# Side-chain changes in a minibinder against a STAS domain

The target was a STAS domain-containing protein from Paracoccaceae.

Target sequence: MTTVITLQERLDFGAVTPLKTTILGHAGQDLEIDASQVSHMGTLCLQVLIAAANDWKQVGKTFQIISPSETCKTQLALHGFSPDTLTGVSPT

Starting binder: SEERERILREAEEVKKRLEEMLSEEERKEVEKMEEEASKFVKKMDPEQEKQMKNLLKYSKNVTDKEELMSVLMAPKIQAEFLQ

Predicted complex (target, then binder):
Amino acid sequence: MTTVITLQERLDFGAVTPLKTTILGHAGQDLEIDASQVSHMGTLCLQVLIAAANDWKQVGKTFQIISPSETCKTQLALHGFSPDTLTGVSPT
Amino acid sequence: SEERERILREAEEVKKRLEEMLSEEERKEVEKMEEEASKFVKKMDPEQEKQMKNLLKYSKNVTDKEELMSVLMAPKIQAEFLQ
Repeated sequence: MTTVITLQERLDFGAVTPLKTTILGHAGQDLEIDASQVSHMGTLCLQVLIAAANDWKQVGKTFQIISPSETCKTQLALHGFSPDTLTGVSPT
Repeated sequence: SEERERILREAEEVKKRLEEMLSEEERKEVEKMEEEASKFVKKMDPEQEKQMKNLLKYSKNVTDKEELMSVLMAPKIQAEFLQ
């Protein structure tokens, strides 16, 4: 079962807890994260995605960013990630 | 551990940079958030420590207030997934 979560346009400091709660509410499911609408991604929201990807990997579930916006890709790259490196593939 | 002490020292440097950008009221909020986040540094596993070190390295080029606050709070966020 794969669930798609669509990220809101602005992932600032105030969006951290709702994002975390939403992702954790789908524990045990393969997740696809639609980041196509993201125009601002704060570092904490990025850290939520990274931590979730690691959690999902440890239990053998997929966690994949799909349709990443240019903002999403830029922020991931600044931290040494790409959308593909969050899914349980080697992060180089 | 020694790595955790380095993380705490580097986070304090980030806090000092952030405090130069803040009003007195904002500084009080950041201090509370940093105190809560620092408790989780000692709970980090080796992978979380590696990720935190990478984040602190990124932060050396950061001048944005929200981003510096995010660096300080990252340990708490990471710990909340493993709790």

The 83-residue binder initially made contact through helices 3 and 4. Helix 3 lay against the target's Gln47, Ile50, Leu78 and His79, while helix 4 ran from its Phe13, Thr43 and Leu44 toward its Lys20 and Asp55.

All structures and binding effects here were computed, not measured. Each variant was compared with the parent sequence, the best design up to that point. Mutated positions belong to the binder.

## Tyr58 to Pro

Tyr58, in helix 3, rested on the target's Leu78 and His79. With proline in place, the binder was predicted to underperform the parent badly, and no reliable pose emerged. Proline removes the ring and probably disrupts the helix too.

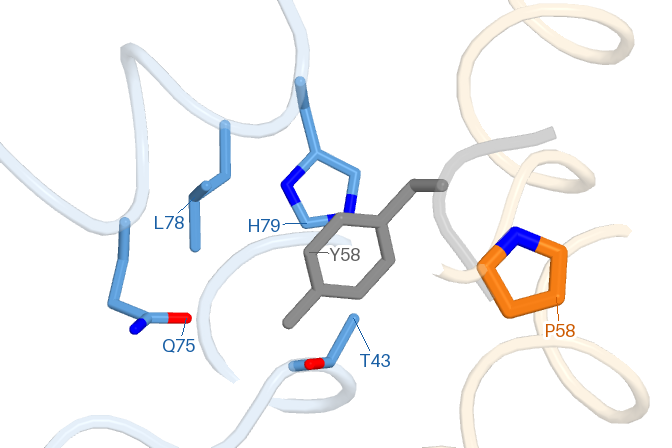
Tyr58 to Pro, with the old side chain gray, the new one orange, and target Thr43, Gln75, Leu78 and His79 blue. Here and below, any dashes link polar atoms that lie close in one sampled model; some don't hold up in repeat predictions, and the text doesn't count them.

## Glu49 to Leu

Glu49, in helix 3, had no consistent target contact. The computational call on leucine was neutral, and the parent stayed. Leucine found no partner either, which may explain the tolerance.

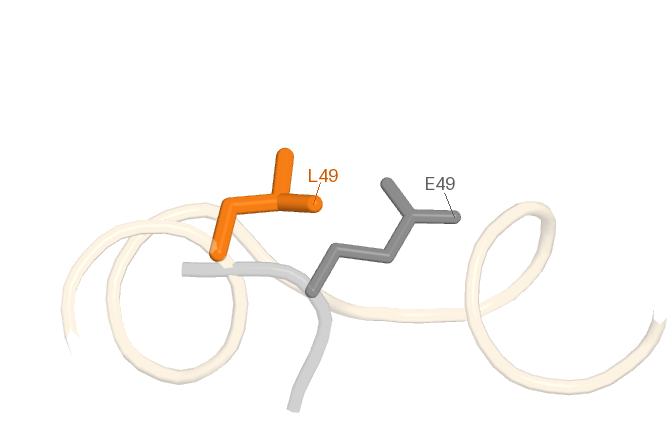
Glu49 to Leu, with no target residue near enough to draw.

## Ser70 to Ala

Ser70, in helix 4, sat against the target's Thr43 and Leu44. According to the model, alanine decreased binding, leaving the pose uncertain. The hydroxyl may have mattered, although no hydrogen bond to the target was seen.

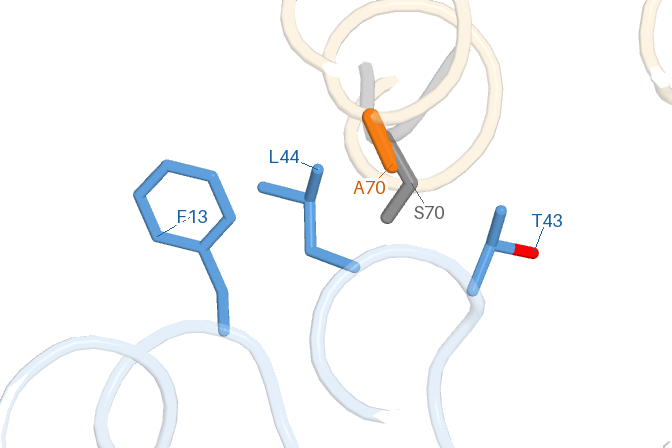
Ser70 to Ala, with target Phe13, Thr43 and Leu44.

## Met44 to Leu and Gln51 to Tyr

Met44, in a loop, lacked a steady contact, while Gln51, in helix 3, touched the target's Ile50. The pair was predicted to make the binder less potent. It could not be placed confidently, and neither mutation could be blamed alone.

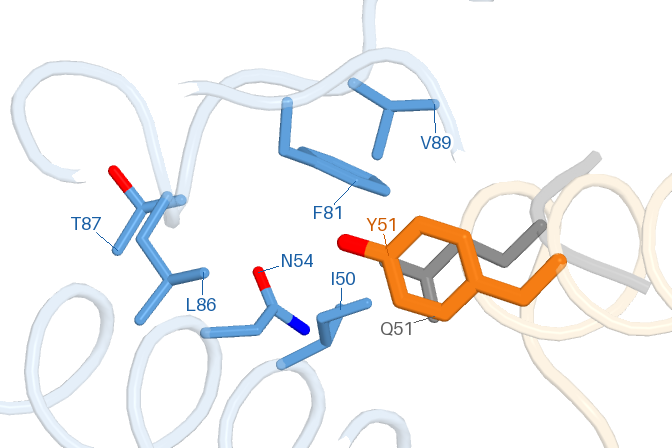
Gln51 to Tyr, with target Ile50, Asn54, Phe81, Leu86, Thr87 and Val89.

## Gln51 to Tyr and Pro75 to Val

Gln51 again began on the target's Ile50, and Pro75, in helix 4, had no regular partner. This form was predicted to grip more tightly and became the parent.

Tyr51 hydrogen-bonded to the target's Gln47 and packed against that residue and Phe81, while Val75 made no lasting contact. The pose shifted, bringing the binder's Phe40 onto the target's Lys20. Tyrosine may have improved packing and valine may have steadied the helix, but their effects were not separated.

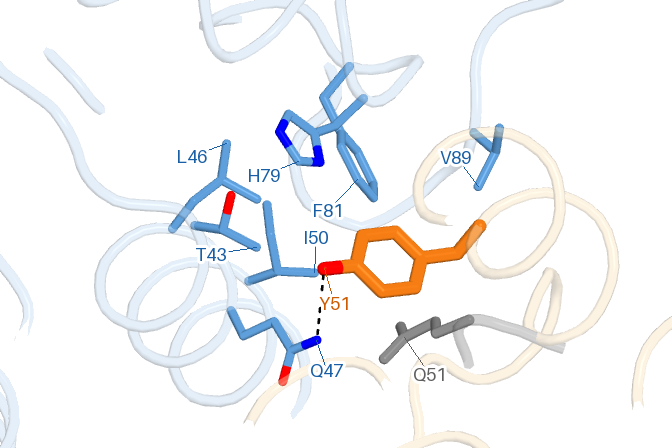
Gln51 to Tyr, with target Thr43, Leu46, Gln47, Ile50, His79, Phe81 and Val89.

## Glu66 to Asp

Glu66, in helix 4, lay near the target's similarly charged Asp12. With aspartate, predicted affinity rose, and the mutation was kept. Asp66 packed against the target's Asp12 and Phe13 and hydrogen-bonded to the Phe13 backbone. The like charges remained close, so the shorter side chain probably helped through fit.

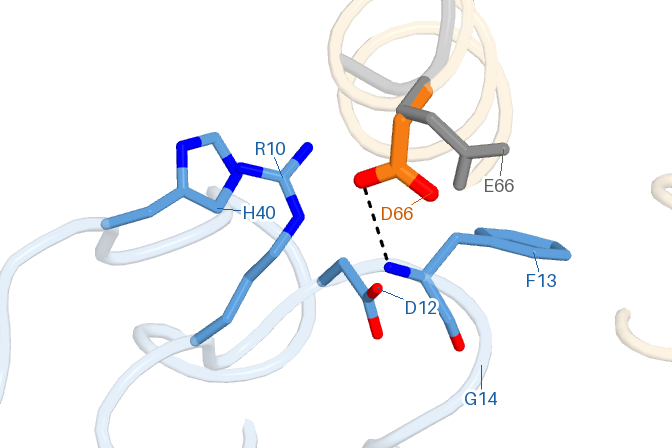
Glu66 to Asp, with target Arg10, Asp12, Phe13, Gly14 and His40.

## Glu47 to Thr and Glu67 to Met

Glu47, in a loop, grazed the target's Val89. Glu67, in helix 4, touched the target's Gly42 and hydrogen-bonded to its Thr43 side chain and backbone. With both replaced, the modelled binder fell far behind the parent and had no dependable pose. Methionine's inability to keep those bonds is a plausible cause, though it was not tested alone.

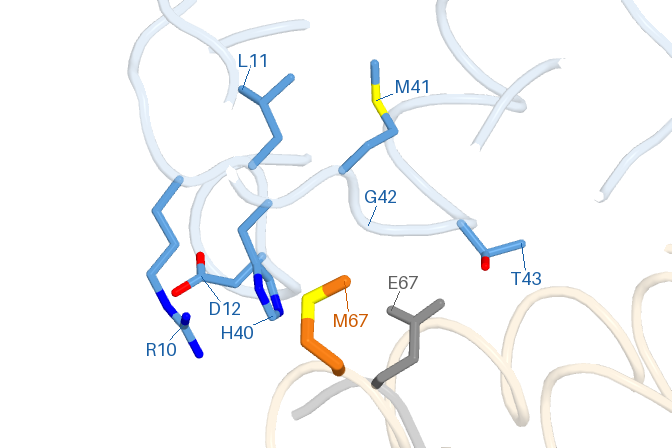
Glu67 to Met, with target Arg10, Leu11, Asp12, His40, Met41, Gly42 and Thr43.

## Val71 to Glu

Val71, in helix 4, leaned on the target's Thr43. The computed verdict on glutamate was strongly unfavorable, with no convincing placement. A longer, charged side chain probably suited this close contact poorly.

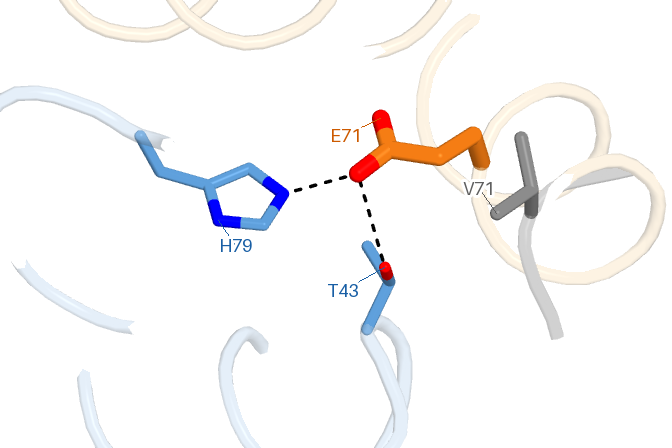
Val71 to Glu, with target Thr43 and His79.

## Phe40 to Asn

Phe40, in helix 2, covered the target's Lys20, Leu24, Val48 and Ala52. According to the model, asparagine sharply decreased binding, and the pose became unreliable. A small polar amide likely could not cover this largely nonpolar patch.

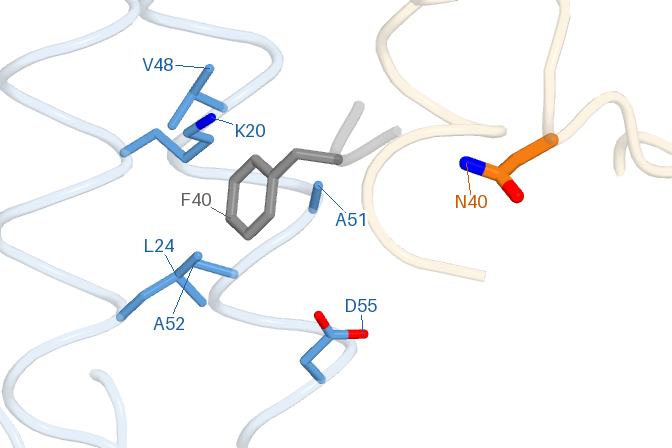
Phe40 to Asn, laid onto the earlier design's pose, with target Lys20, Leu24, Val48, Ala51, Ala52 and Asp55.

## Ile77 to Thr

Ile77, in helix 4, now only brushed the target's Leu44. Threonine was predicted to render the binder far less potent, without a well-defined pose. So light a contact hardly explains this, and isoleucine may also have supported the binder's own fold.

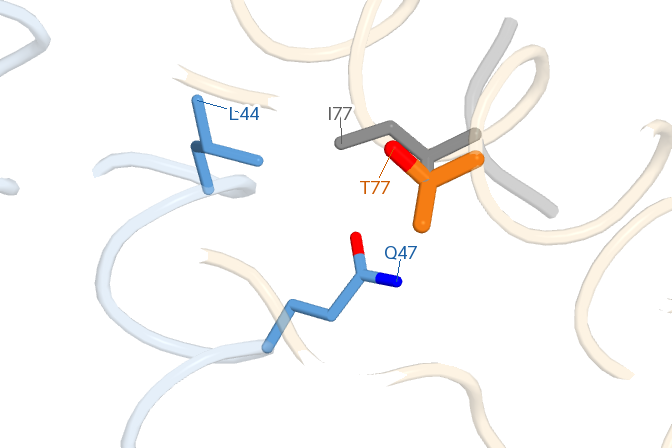
Ile77 to Thr, with target Leu44 and Gln47.

## Lys39 to Asp

Lys39, in helix 2, had no persistent target contact. The aspartate form was predicted to hold the target more tightly and was carried forward. Asp39 lightly touched the target's Lys20 and Leu24, while the binder's Phe40 lost contact with target Val48 and Ala52. Reversing the charge near Lys20 may have helped, although no salt bridge appeared.

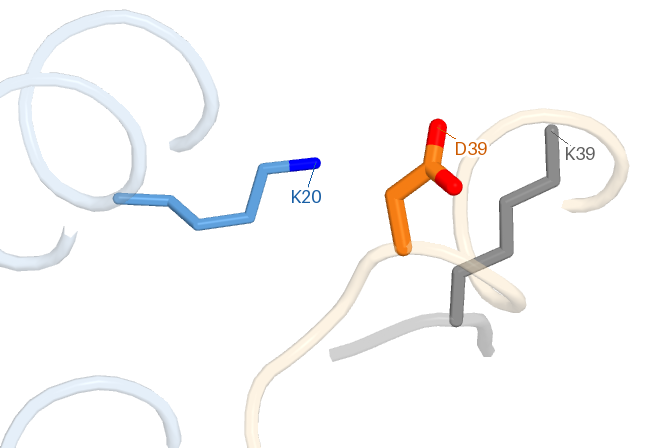
Lys39 to Asp, with target Lys20.

## Tyr51 to Asn

Tyr51 hydrogen-bonded to the target's Gln47 and nestled against its Gln47, His79 and Phe81. With asparagine, predicted affinity fell steeply, and no trustworthy pose remained. Asparagine can form hydrogen bonds but presumably lacked the ring's reach and surface.

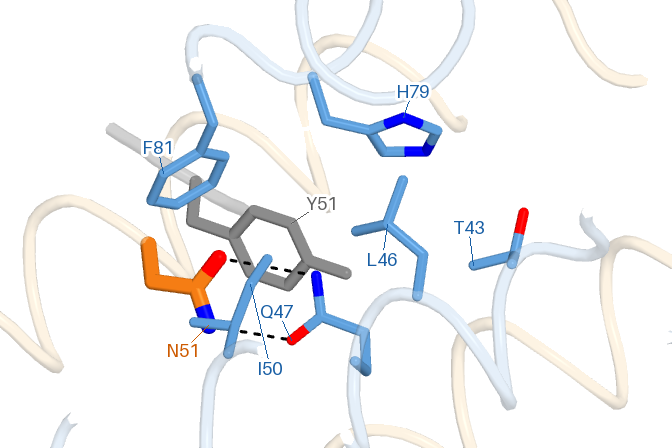
Tyr51 to Asn, with target Thr43, Leu46, Gln47, Ile50, His79 and Phe81.

## Met73 to Val

Met73, in helix 4, lay on the target's Leu44. With valine in place, the binder was predicted to outbind the parent, which it replaced. Val73 touched both Phe13 and Leu44 of the target. The binder's Met33 also reached Leu44, and its Phe40 regained target Val48 and Ala52, suggesting that the compact side chain allowed closer seating.

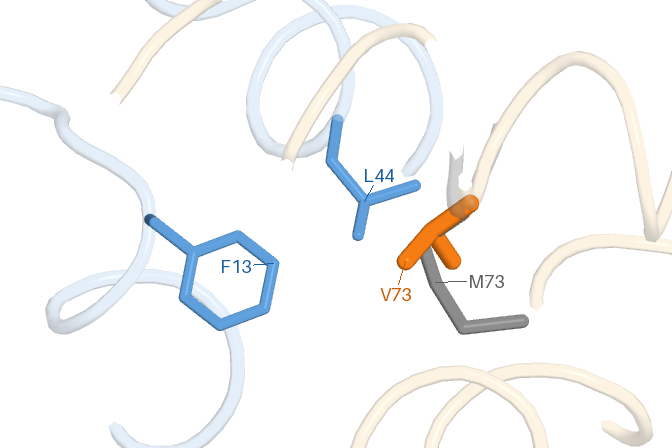
Met73 to Val, with target Phe13 and Leu44.

## Met69 to Ile

Met69, in helix 4, packed against the target's Phe13. The computational call on isoleucine was unfavorable. Ile69 kept that contact, but the binder's Asp66 lost its backbone hydrogen bond and its Met33 left the target's Leu44. The branched side chain may have displaced its neighbors.

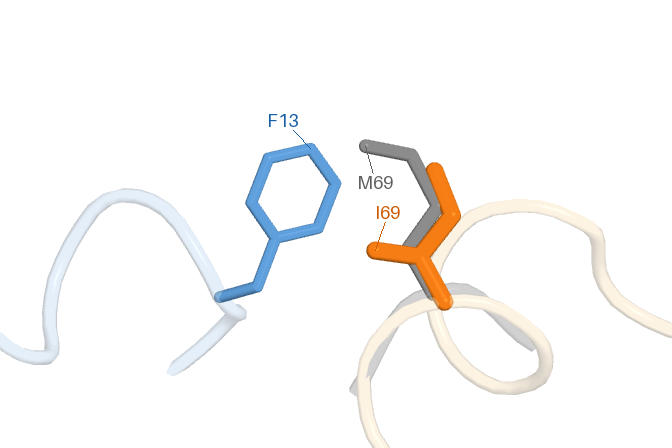
Met69 to Ile, with target Phe13.

## Lys43 to Arg and Met44 to Phe

Lys43, in helix 2, formed a salt bridge with the target's Asp55, and Met44 now touched the target's Gln47, Ile50 and Ala51. According to the model, the pair left binding essentially unchanged, so the parent stayed. Arg43 preserved the bridge, while Phe44 touched only Ile50. Retaining charge and nonpolar character may have sufficed.

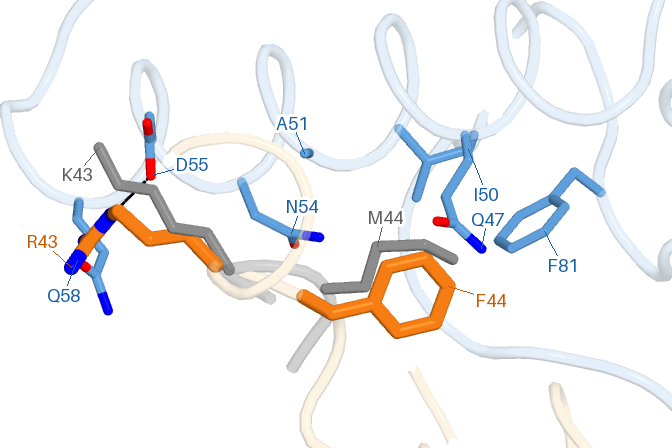
Lys43 to Arg and Met44 to Phe, with target Gln47, Ile50, Ala51, Asn54, Asp55, Gln58 and Phe81.

## Asn54 to Gln

The binder's Asn54, in helix 3, touched the target's His79 and hydrogen-bonded to its backbone. Glutamine was predicted to leave the binder about equally potent and was not adopted. Gln54 kept the packing, but the hydrogen bond and the Lys43 salt bridge disappeared, suggesting neither was essential.

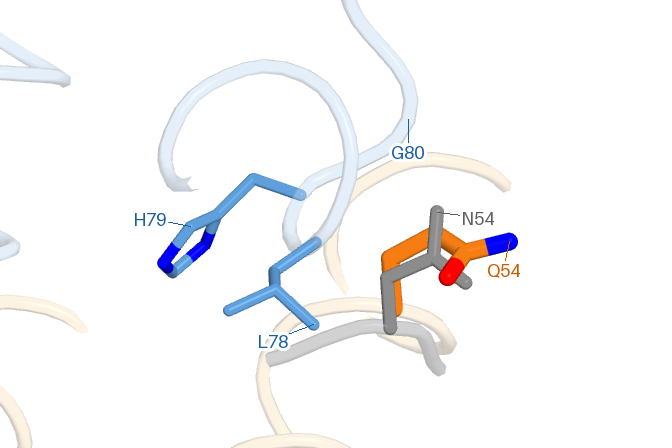
Asn54 to Gln, with target Leu78, His79 and Gly80.

## The resulting design

The best design combined Lys39 to Asp, Gln51 to Tyr, Glu66 to Asp, Met73 to Val and Pro75 to Val. It had a confidently modelled interface and was predicted to bind far better than the start.

Final binder: SEERERILREAEEVKKRLEEMLSEEERKEVEKMEEEASDFVKKMDPEQEKYMKNLLKYSKNVTDKDELMSVLVAVKIQAEFLQ

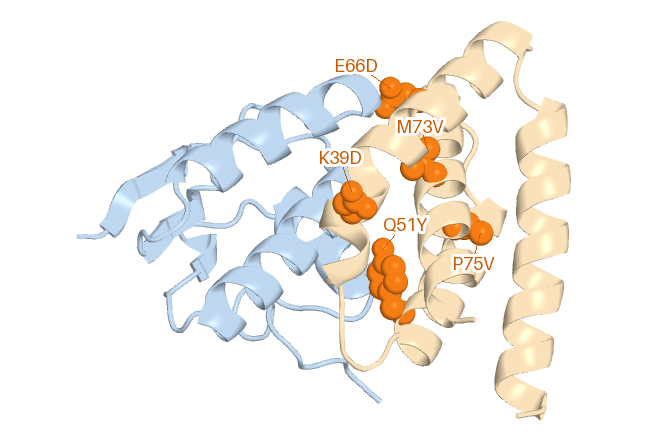
The final complex, with the target pale blue, the binder pale orange, and side chains differing from the start as orange spheres.

## What this target wants

The predictions favored large rings at three binder positions: Phe40 over the target's Leu24, Val48 and Ala52, Tyr51 against its Gln47, His79 and Phe81, and Tyr58 on its Leu78 and His79. Around the target's Phe13 and Leu44, shape mattered, with methionine preferred at binder position 69 and compact valine at 73.

Among polar binder residues, the predictions favored Asp66 at the target's Phe13 backbone, Asp39 near its Lys20 and, less certainly, Glu67 at its Thr43. They argued against proline at binder position 58, small polar replacements at 40, 51 or 77, glutamate in place of Val71, and, in the starting pose, alanine in place of Ser70.